# Mutating a nanobody against a cupin domain

The target was a Cupin type-2 domain-containing protein from Dikarya.

Target sequence: MPATSIPSILQSFTTLWSPRLVATVNDTDIKVAKLDGPFIFHAHPDSDELFYVLSGELTLEIEGADSVEMTAGDVYVVKRGVSHRPVARRAEVLMVERIGTVNTGDQPVSERTRVPEDVRGADT

Starting nanobody, numbered sequentially along the chain: EVQLVESGGGLVQAGGSLRLSCAASGSGFSVLQMGWYRQAPGKQRVVVASILDSGSTNYSNSVKGRFTISRDNAKNTVYLQMNSLKPEDTAVYYCWLLTTSFDEYWGQGTQVTVSS

The two are predicted to dock like this:
Amino acid sequence: MPATSIPSILQSFTTLWSPRLVATVNDTDIKVAKLDGPFIFHAHPDSDELFYVLSGELTLEIEGADSVEMTAGDVYVVKRGVSHRPVARRAEVLMVERIGTVNTGDQPVSERTRVPEDVRGADT
Amino acid sequence: EVQLVESGGGLVQAGGSLRLSCAASGSGFSVLQMGWYRQAPGKQRVVVASILDSGSTNYSNSVKGRFTISRDNAKNTVYLQMNSLKPEDTAVYYCWLLTTSFDEYWGQGTQVTVSS
Repeated sequence: MPATSIPSILQSFTTLWSPRLVATVNDTDIKVAKLDGPFIFHAHPDSDELFYVLSGELTLEIEGADSVEMTAGDVYVVKRGVSHRPVARRAEVLMVERIGTVNTGDQPVSERTRVPEDVRGADT
Repeated sequence: EVQLVESGGGLVQAGGSLRLSCAASGSGFSVLQMGWYRQAPGKQRVVVASILDSGSTNYSNSVKGRFTISRDNAKNTVYLQMNSLKPEDTAVYYCWLLTTSFDEYWGQGTQVTVSS
């Protein structure tokens, strides 16, 4: 079975803030997304969320703490219940988060709320 | 275009209170979220409180229980009631607004100084 090509998936779409579900490991989803510009403050009350920057720049603004500046190769885990806001400059990111997590977390559905497009099993 | 006008900063003794206001003006926008950031001398600007258009709020741990963010949706105005002020709360406070199109806007900042 050939591996999933994250670069090929990222080249297949241009939509920002629209994650693609590329794998599931145990109860955890692996997603990739293209991000640019600011996002809403949100929190995931029951689950942690990992960000891994594949390219570009990502700032994670954390309520009441210093921002986390990230570039390619950097990883950061936002702990459950922590309100944060991604601000991106042409970033491509990999995210690791609990199954069923939506990108706006505990916030109302908005124009950037996305159910990730499932690209798992494309080899079947 | 959106303009944010802040007011209510000043000098206050520790244990005192201040109320900040920020009015958003302009046309052709809808608010998704507003908030207050602060920047202490030599520190990064950090968010201390945020409020959704729905009224749902979030606070940093350092201000939780002492600060209250509220909003008047009809006036597109956000408030920060700051009680039990500490010298550590001394900072320039900035109003922030995010539109439903995810455009963001900032106020010019208002100084809050808490003397010991």

All structures and outcomes here are computational predictions, and none has been checked in the lab.

## 1. W96→L

This CDR3 mutation was expected to hurt binding badly. The tryptophan had rested against the target's F41 and R85, and with leucine the nanobody could not be placed reliably. A broad ring can cover both an aromatic neighbour and an arginine, which leucine was probably too small to do. The starting design remained the parent sequence.

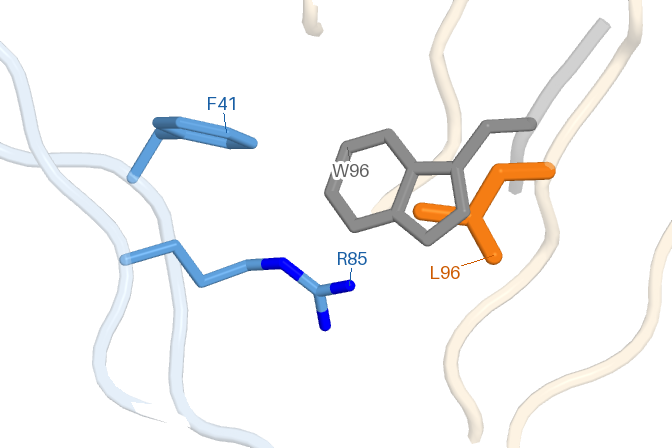
W96→L beside target F41 and R85, with the old side chain in gray, the new one in orange and target residues in blue. The close-ups each come from a single predicted structure, whose polar contacts are dashed; the text counts only contacts that most of the models share.

## 2. L32→Y

With L32→Y in CDR1, the variant was expected to be a much weaker binder. Leucine had made a hydrophobic contact with target I40, whereas the tyrosine variant had no dependable binding geometry. The longer, rigid side chain may not have fitted there, and L32 stayed.

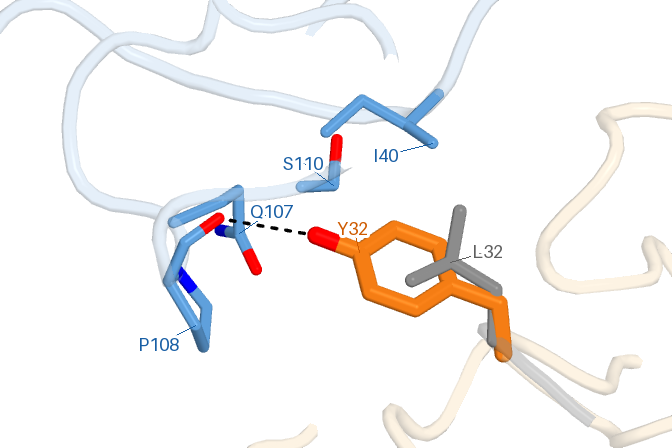
L32→Y with target I40, Q107, P108 and S110.

## 3. N58→D/L98→E

Together, these mutations were expected to hurt considerably. N58 in CDR2 had only grazed target E63, S83 and Q107, while L98 in CDR3 lay against target P38 and I40. The variant's position was uncertain. An acid near E63 and a charge against a nonpolar patch could each be costly, so neither could be singled out. Both were dropped.

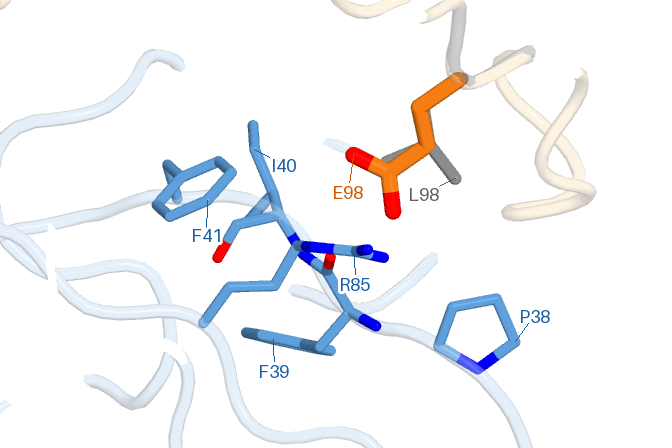
L98→E, laid onto the parent's pose, with target P38, F39, I40, F41 and R85.

## 4. F102→Y

F102→Y was expected to leave binding about the same. The new CDR3 ring touched target F39, I40, E111 and R112 as the old one had, and its hydroxyl added a hydrogen bond to target S110. That bond may merely have replaced one with water. The parent sequence kept F102.

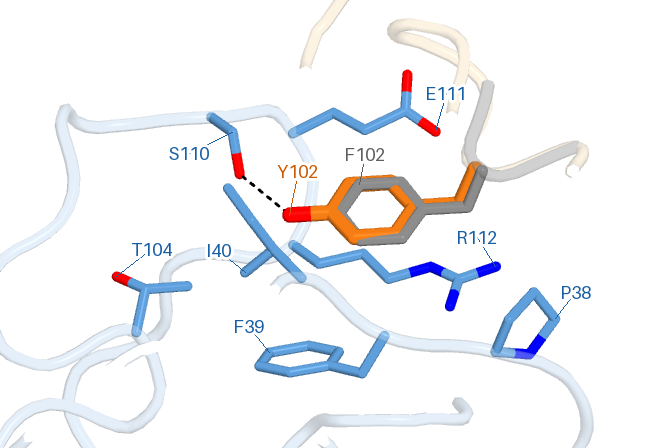
F102→Y with target F39, I40, S110, E111 and R112.

## 5. L52→P/L98→Y

This variant was expected to be a much stronger binder, and it became the parent sequence. Y98 kept leucine's contacts with target P38 and I40, extended to F39 and R112, and hydrogen-bonded to R112 and the P38 backbone. A ring with a polar tip seems well suited to a nonpolar patch edged with such partners.

In CDR2, L52 had touched target I40, Q107 and P108, but proline retained only P108. Elsewhere, the nanobody's Q33 gained a hydrogen bond to target Q107, its S50 met target F41, and its N58 met target S83. Its L32 and F102 lost contact with I40, and F102 also left F39. Tyrosine offered the more visible explanation, but proline may have helped by shaping its loop.

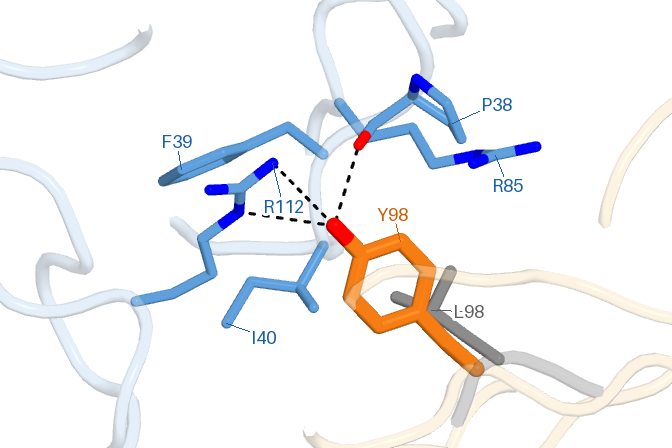
L98→Y with target P38, F39, I40, R85 and R112.

## 6. S101→E/F102→W

Making these CDR3 mutations together was expected to hurt. Neither serine nor glutamate at 101 touched the target consistently. F102 had lain against target E111 and R112, and tryptophan kept only R112, while the nanobody's L32 returned to target I40. The larger ring may have sat less comfortably, though the pair left that open. The parent sequence was unchanged.

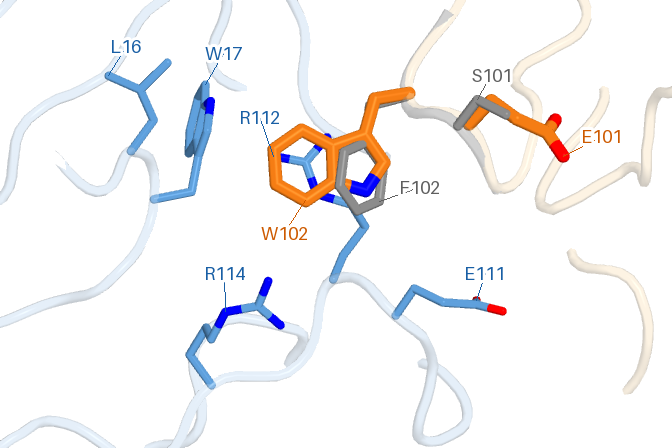
S101→E/F102→W with target L16, W17, E111, R112 and R114.

## 7. F102→W

On its own, F102→W was expected to give a far weaker binder. Tryptophan stayed against target R112 and exchanged E111 for W17, a swap that hardly explains so large a loss. The variant was set aside. Its poorer showing than variant 6 suggested that E101 had softened the damage there.

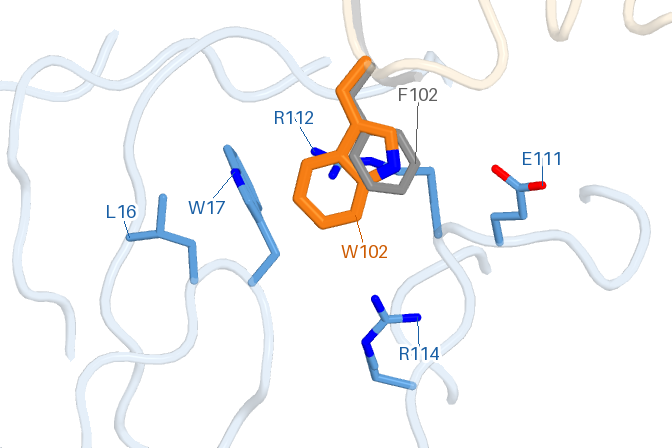
F102→W with target L16, W17, E111, R112 and R114.

## 8. Y59→R/F102→W

Y59→R/F102→W was expected to help, and both mutations entered the parent sequence. Y59 in CDR2 had only brushed target E63, and arginine found no lasting partner. W102 kept target R112 but not E111. The nanobody's framework residue V47 gained contact with target E61, while its N58 lost target S83.

Only R59 separated this variant from variant 7, so it made the difference in this background. The contacts did not show how. One possibility is longer-range attraction to the acidic stretch around target E61, E63 and D66.

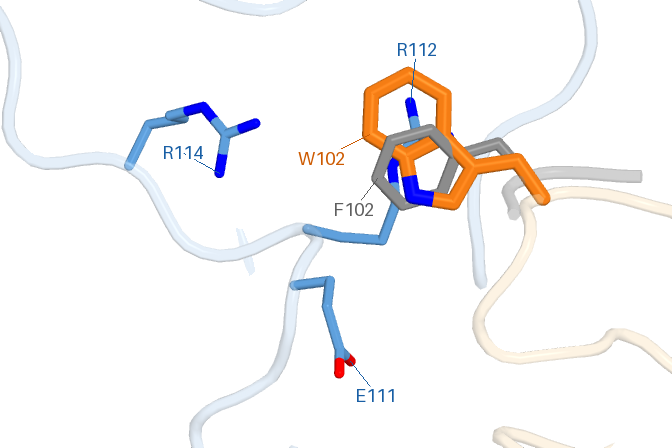
F102→W with target E111, R112 and R114.

## 9. L32→H/S50→R

The variant carrying L32→H/S50→R was expected to be a much weaker binder and was not kept. L32 had been only loosely near target I40 and S110 to R112. S50 in CDR2 had sat against target F41, hydrogen-bonding to E63 through both backbone and side chain. No reliable complex emerged. Arginine could in principle pair with E63 but may have been too long for the space, and histidine could also have contributed.

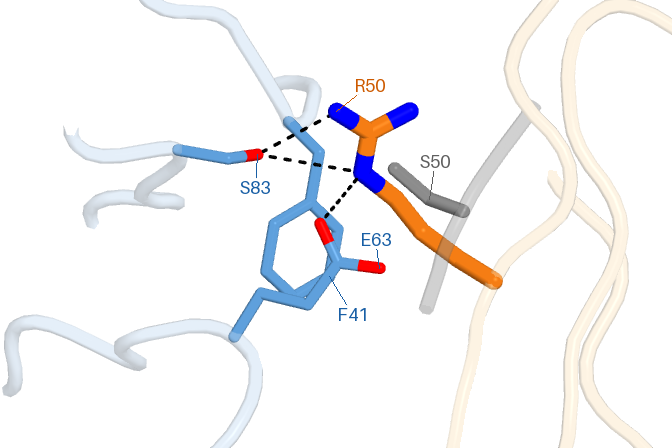
S50→R with target F41, E63 and S83.

## 10. L32→F/Q33→R

These neighbouring CDR1 mutations were expected to hurt severely, and the parent sequence stood. Q33 had touched target I40 and F41 and hydrogen-bonded to Q107 and the F41 backbone. The variant's placement was uncertain. Arginine probably could not reproduce the amide's geometry, but the ring at 32 was also suspect, since tyrosine alone had fared badly there.

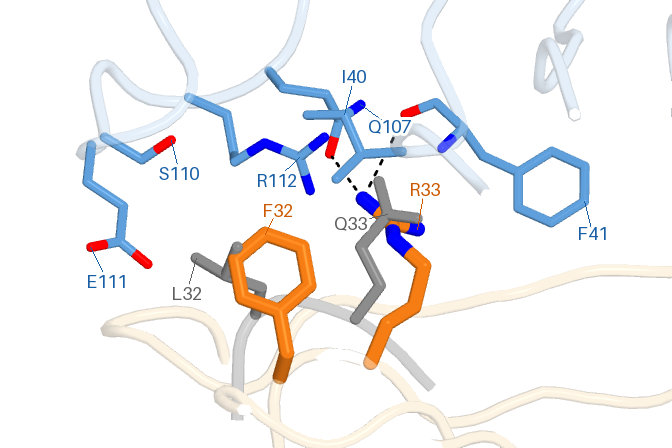
L32→F/Q33→R with target I40, F41, Q107, S110, E111 and R112.

## 11. S50→I/Y98→V

A far weaker binder was expected from S50→I/Y98→V, so neither was retained. I50 preserved the contact with target F41 and the backbone hydrogen bond to E63, but had no hydroxyl for the side-chain bond. V98 made no consistent contact, giving up tyrosine's hold on target P38, F39, I40 and R112.

The nanobody's W102 picked up target I40, but its Q33, W96 and T100 lost target I40, R85 and E111, respectively. Either mutation could have loosened the surrounding interface.

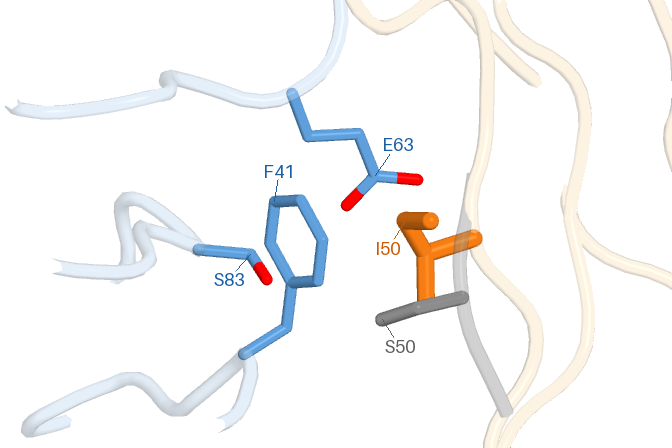
S50→I with target F41, E63 and S83.

## 12. P52→F/E104→D

This pair was expected to hurt a great deal and was discarded. P52 had been in only light contact with target Q107 and P108. E104 in CDR3 had touched target P38 and formed a salt bridge with R85. The variant had no trustworthy orientation. Aspartate keeps the charge but may have been too short to reach R85, while phenylalanine may have crowded or reshaped CDR2.

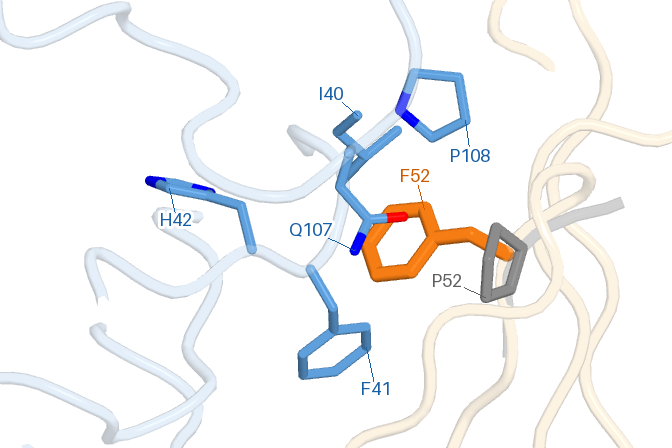
P52→F, laid onto the parent's pose, with target I40, F41, H42, Q107 and P108.

## 13. Y98→K

Lysine at 98 was expected to make a much weaker binder. Tyrosine had covered target P38, F39 and I40 and hydrogen-bonded to R112 and the P38 backbone, and the variant could not be docked with confidence. Lysine lacks the flat ring and would bring a positive charge near R112, both plausible costs. Y98 stayed.

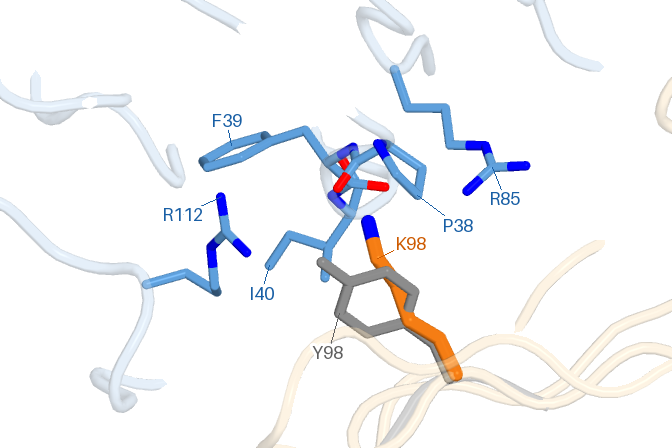
Y98→K, laid onto the parent's pose, with target P38, F39, I40, R85 and R112.

## 14. P52→L/Y98→D

Combining P52→L with Y98→D was expected to hurt heavily, and the parent sequence kept both residues. No dependable pose remained. Leucine at 52 had been compatible with a defined complex in the starting design, which casts more suspicion on D98. Although opposite in charge to target R112, aspartate is short and poorly suited to covering target P38, F39 and I40.

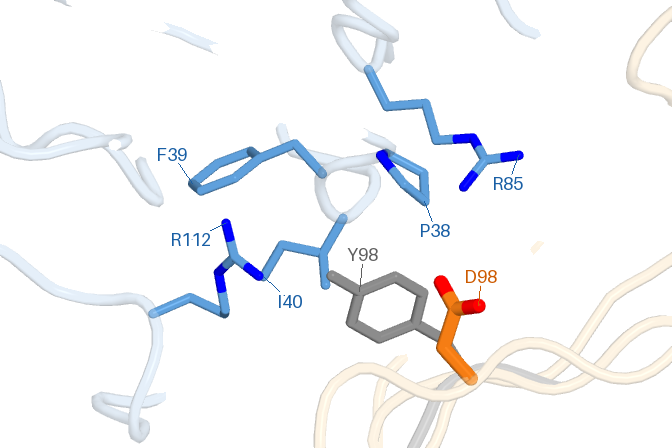
Y98→D, laid onto the parent's pose, with target P38, F39, I40, R85 and R112.

## 15. S101→E

S101→E was expected to give a stronger binder and was carried into the parent sequence. Serine had had no regular partner, and glutamate only skimmed target R112. Around it, however, the nanobody's L32 and Y98 settled against R112, and its T99 gained a backbone hydrogen bond to that residue. The negative charge may have helped draw CDR3 and the arginine together without a fixed salt bridge, in line with variants 6 and 7.

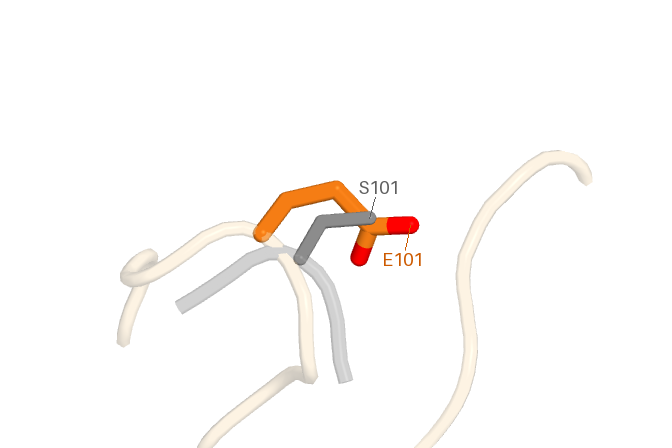
S101→E, with no target residue close enough to be drawn.

## 16. Q33→L

Replacing Q33 with leucine was expected to hurt greatly, so glutamine stayed. The variant could not be positioned reliably. Leucine might have suited the nonpolar target residues I40 and F41, but it cannot form glutamine's hydrogen bonds to Q107 and the F41 backbone. With the arginine in variant 10, this suggested that the site needs the amide.

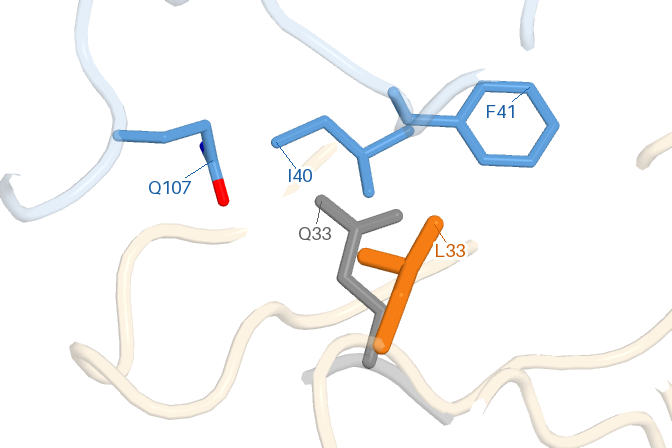
Q33→L, laid onto the parent's pose, with target I40, F41 and Q107.

## 17. Y98→L/T100→D

This CDR3 variant was expected to be a weaker binder and was not adopted. L98 touched only target I40, losing tyrosine's other contacts and its hydrogen bonds. T100 had rested against target E111 with a backbone hydrogen bond to R112, whereas aspartate only grazed E111, perhaps because like charges repel.

The nanobody's W102 gained target I40, but its L32 and T99 let go of R112 and its P52 left P108. The cost could not be divided between the mutations.

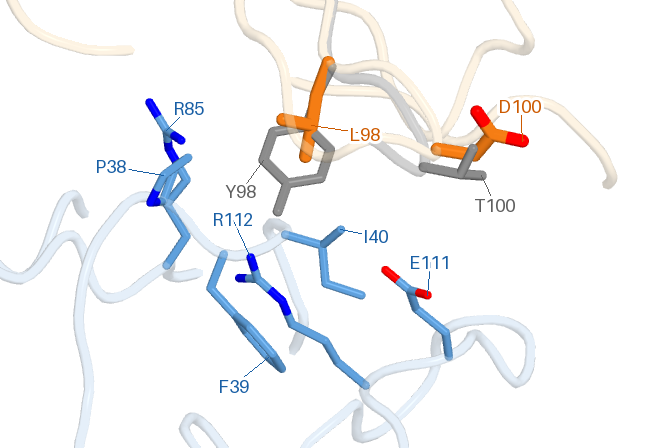
Y98→L/T100→D with target P38, F39, I40, R85, E111 and R112.

## 18. Y98→L/W102→F

Restoring these two starting residues was expected to hurt, and the parent sequence was retained. L98 again reached only target I40. F102 kept tryptophan's contacts with target F39 and R112 but lost W17. The nanobody's L32 and T99 again lost R112, and its T100 left E111. The losses shared with variant 17 suggested that Y98 helps organise the contacts around R112, though neither variant changed it alone.

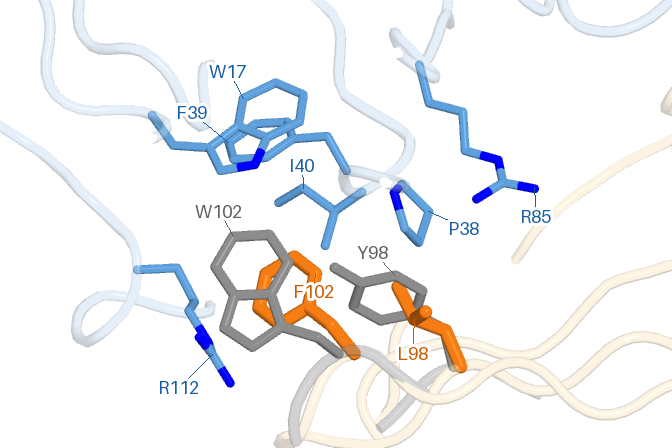
Y98→L/W102→F with target W17, P38, F39, I40, R85 and R112.

## The final design

The best design was variant 15, which carried L52→P/Y59→R/L98→Y/S101→E/F102→W. It was expected to be a much stronger binder than the starting nanobody, and its interface was predicted with confidence.

Final sequence: EVQLVESGGGLVQAGGSLRLSCAASGSGFSVLQMGWYRQAPGKQRVVVASIPDSGSTNRSNSVKGRFTISRDNAKNTVYLQMNSLKPEDTAVYYCWLYTTEWDEYWGQGTQVTVSS

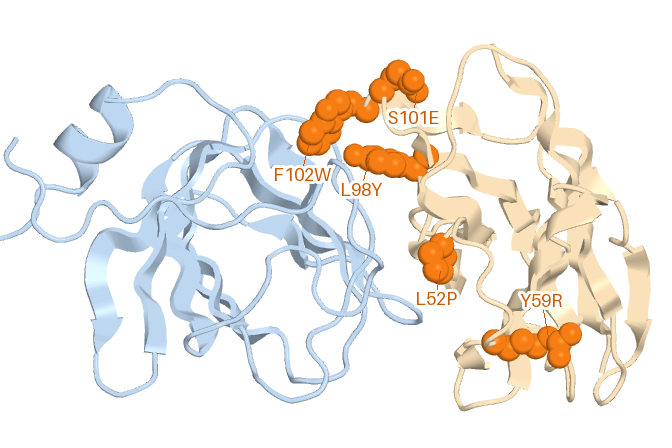
The final complex, with the target in pale blue, the nanobody in pale orange and the side chains that differ from the start as orange spheres.

## What this target wants

The predictions favored aromatic cover and well-placed hydrogen bonds along the target's P38 to F41 loop. On the nanobody, that meant tryptophan at 96 against target F41 and R85, glutamine at 33 bonding to the F41 backbone and Q107, and tyrosine at 98 linking the loop to R112.

Around target R112, they favored leucine at 32, backbone hydrogen bonds from T99 and T100, and a nearby acid at 101. Position 102 took an aromatic ring, with tryptophan helping only in combination. R59 helped without steady contact, and P52 arrived only alongside Y98, so their roles were less clear.

The nanobody's S50 and E104, paired with target E63 and R85, looked worth keeping, although neither was mutated alone. Its framework residues Y37 and V47, never varied, hydrogen-bonded to target E61 and R85 and to the G64 backbone, respectively.

The predictions argued against shrinking W96, replacing the amide at 33, putting rings at 32 or bulk at 50, and placing aliphatic or charged side chains at 98.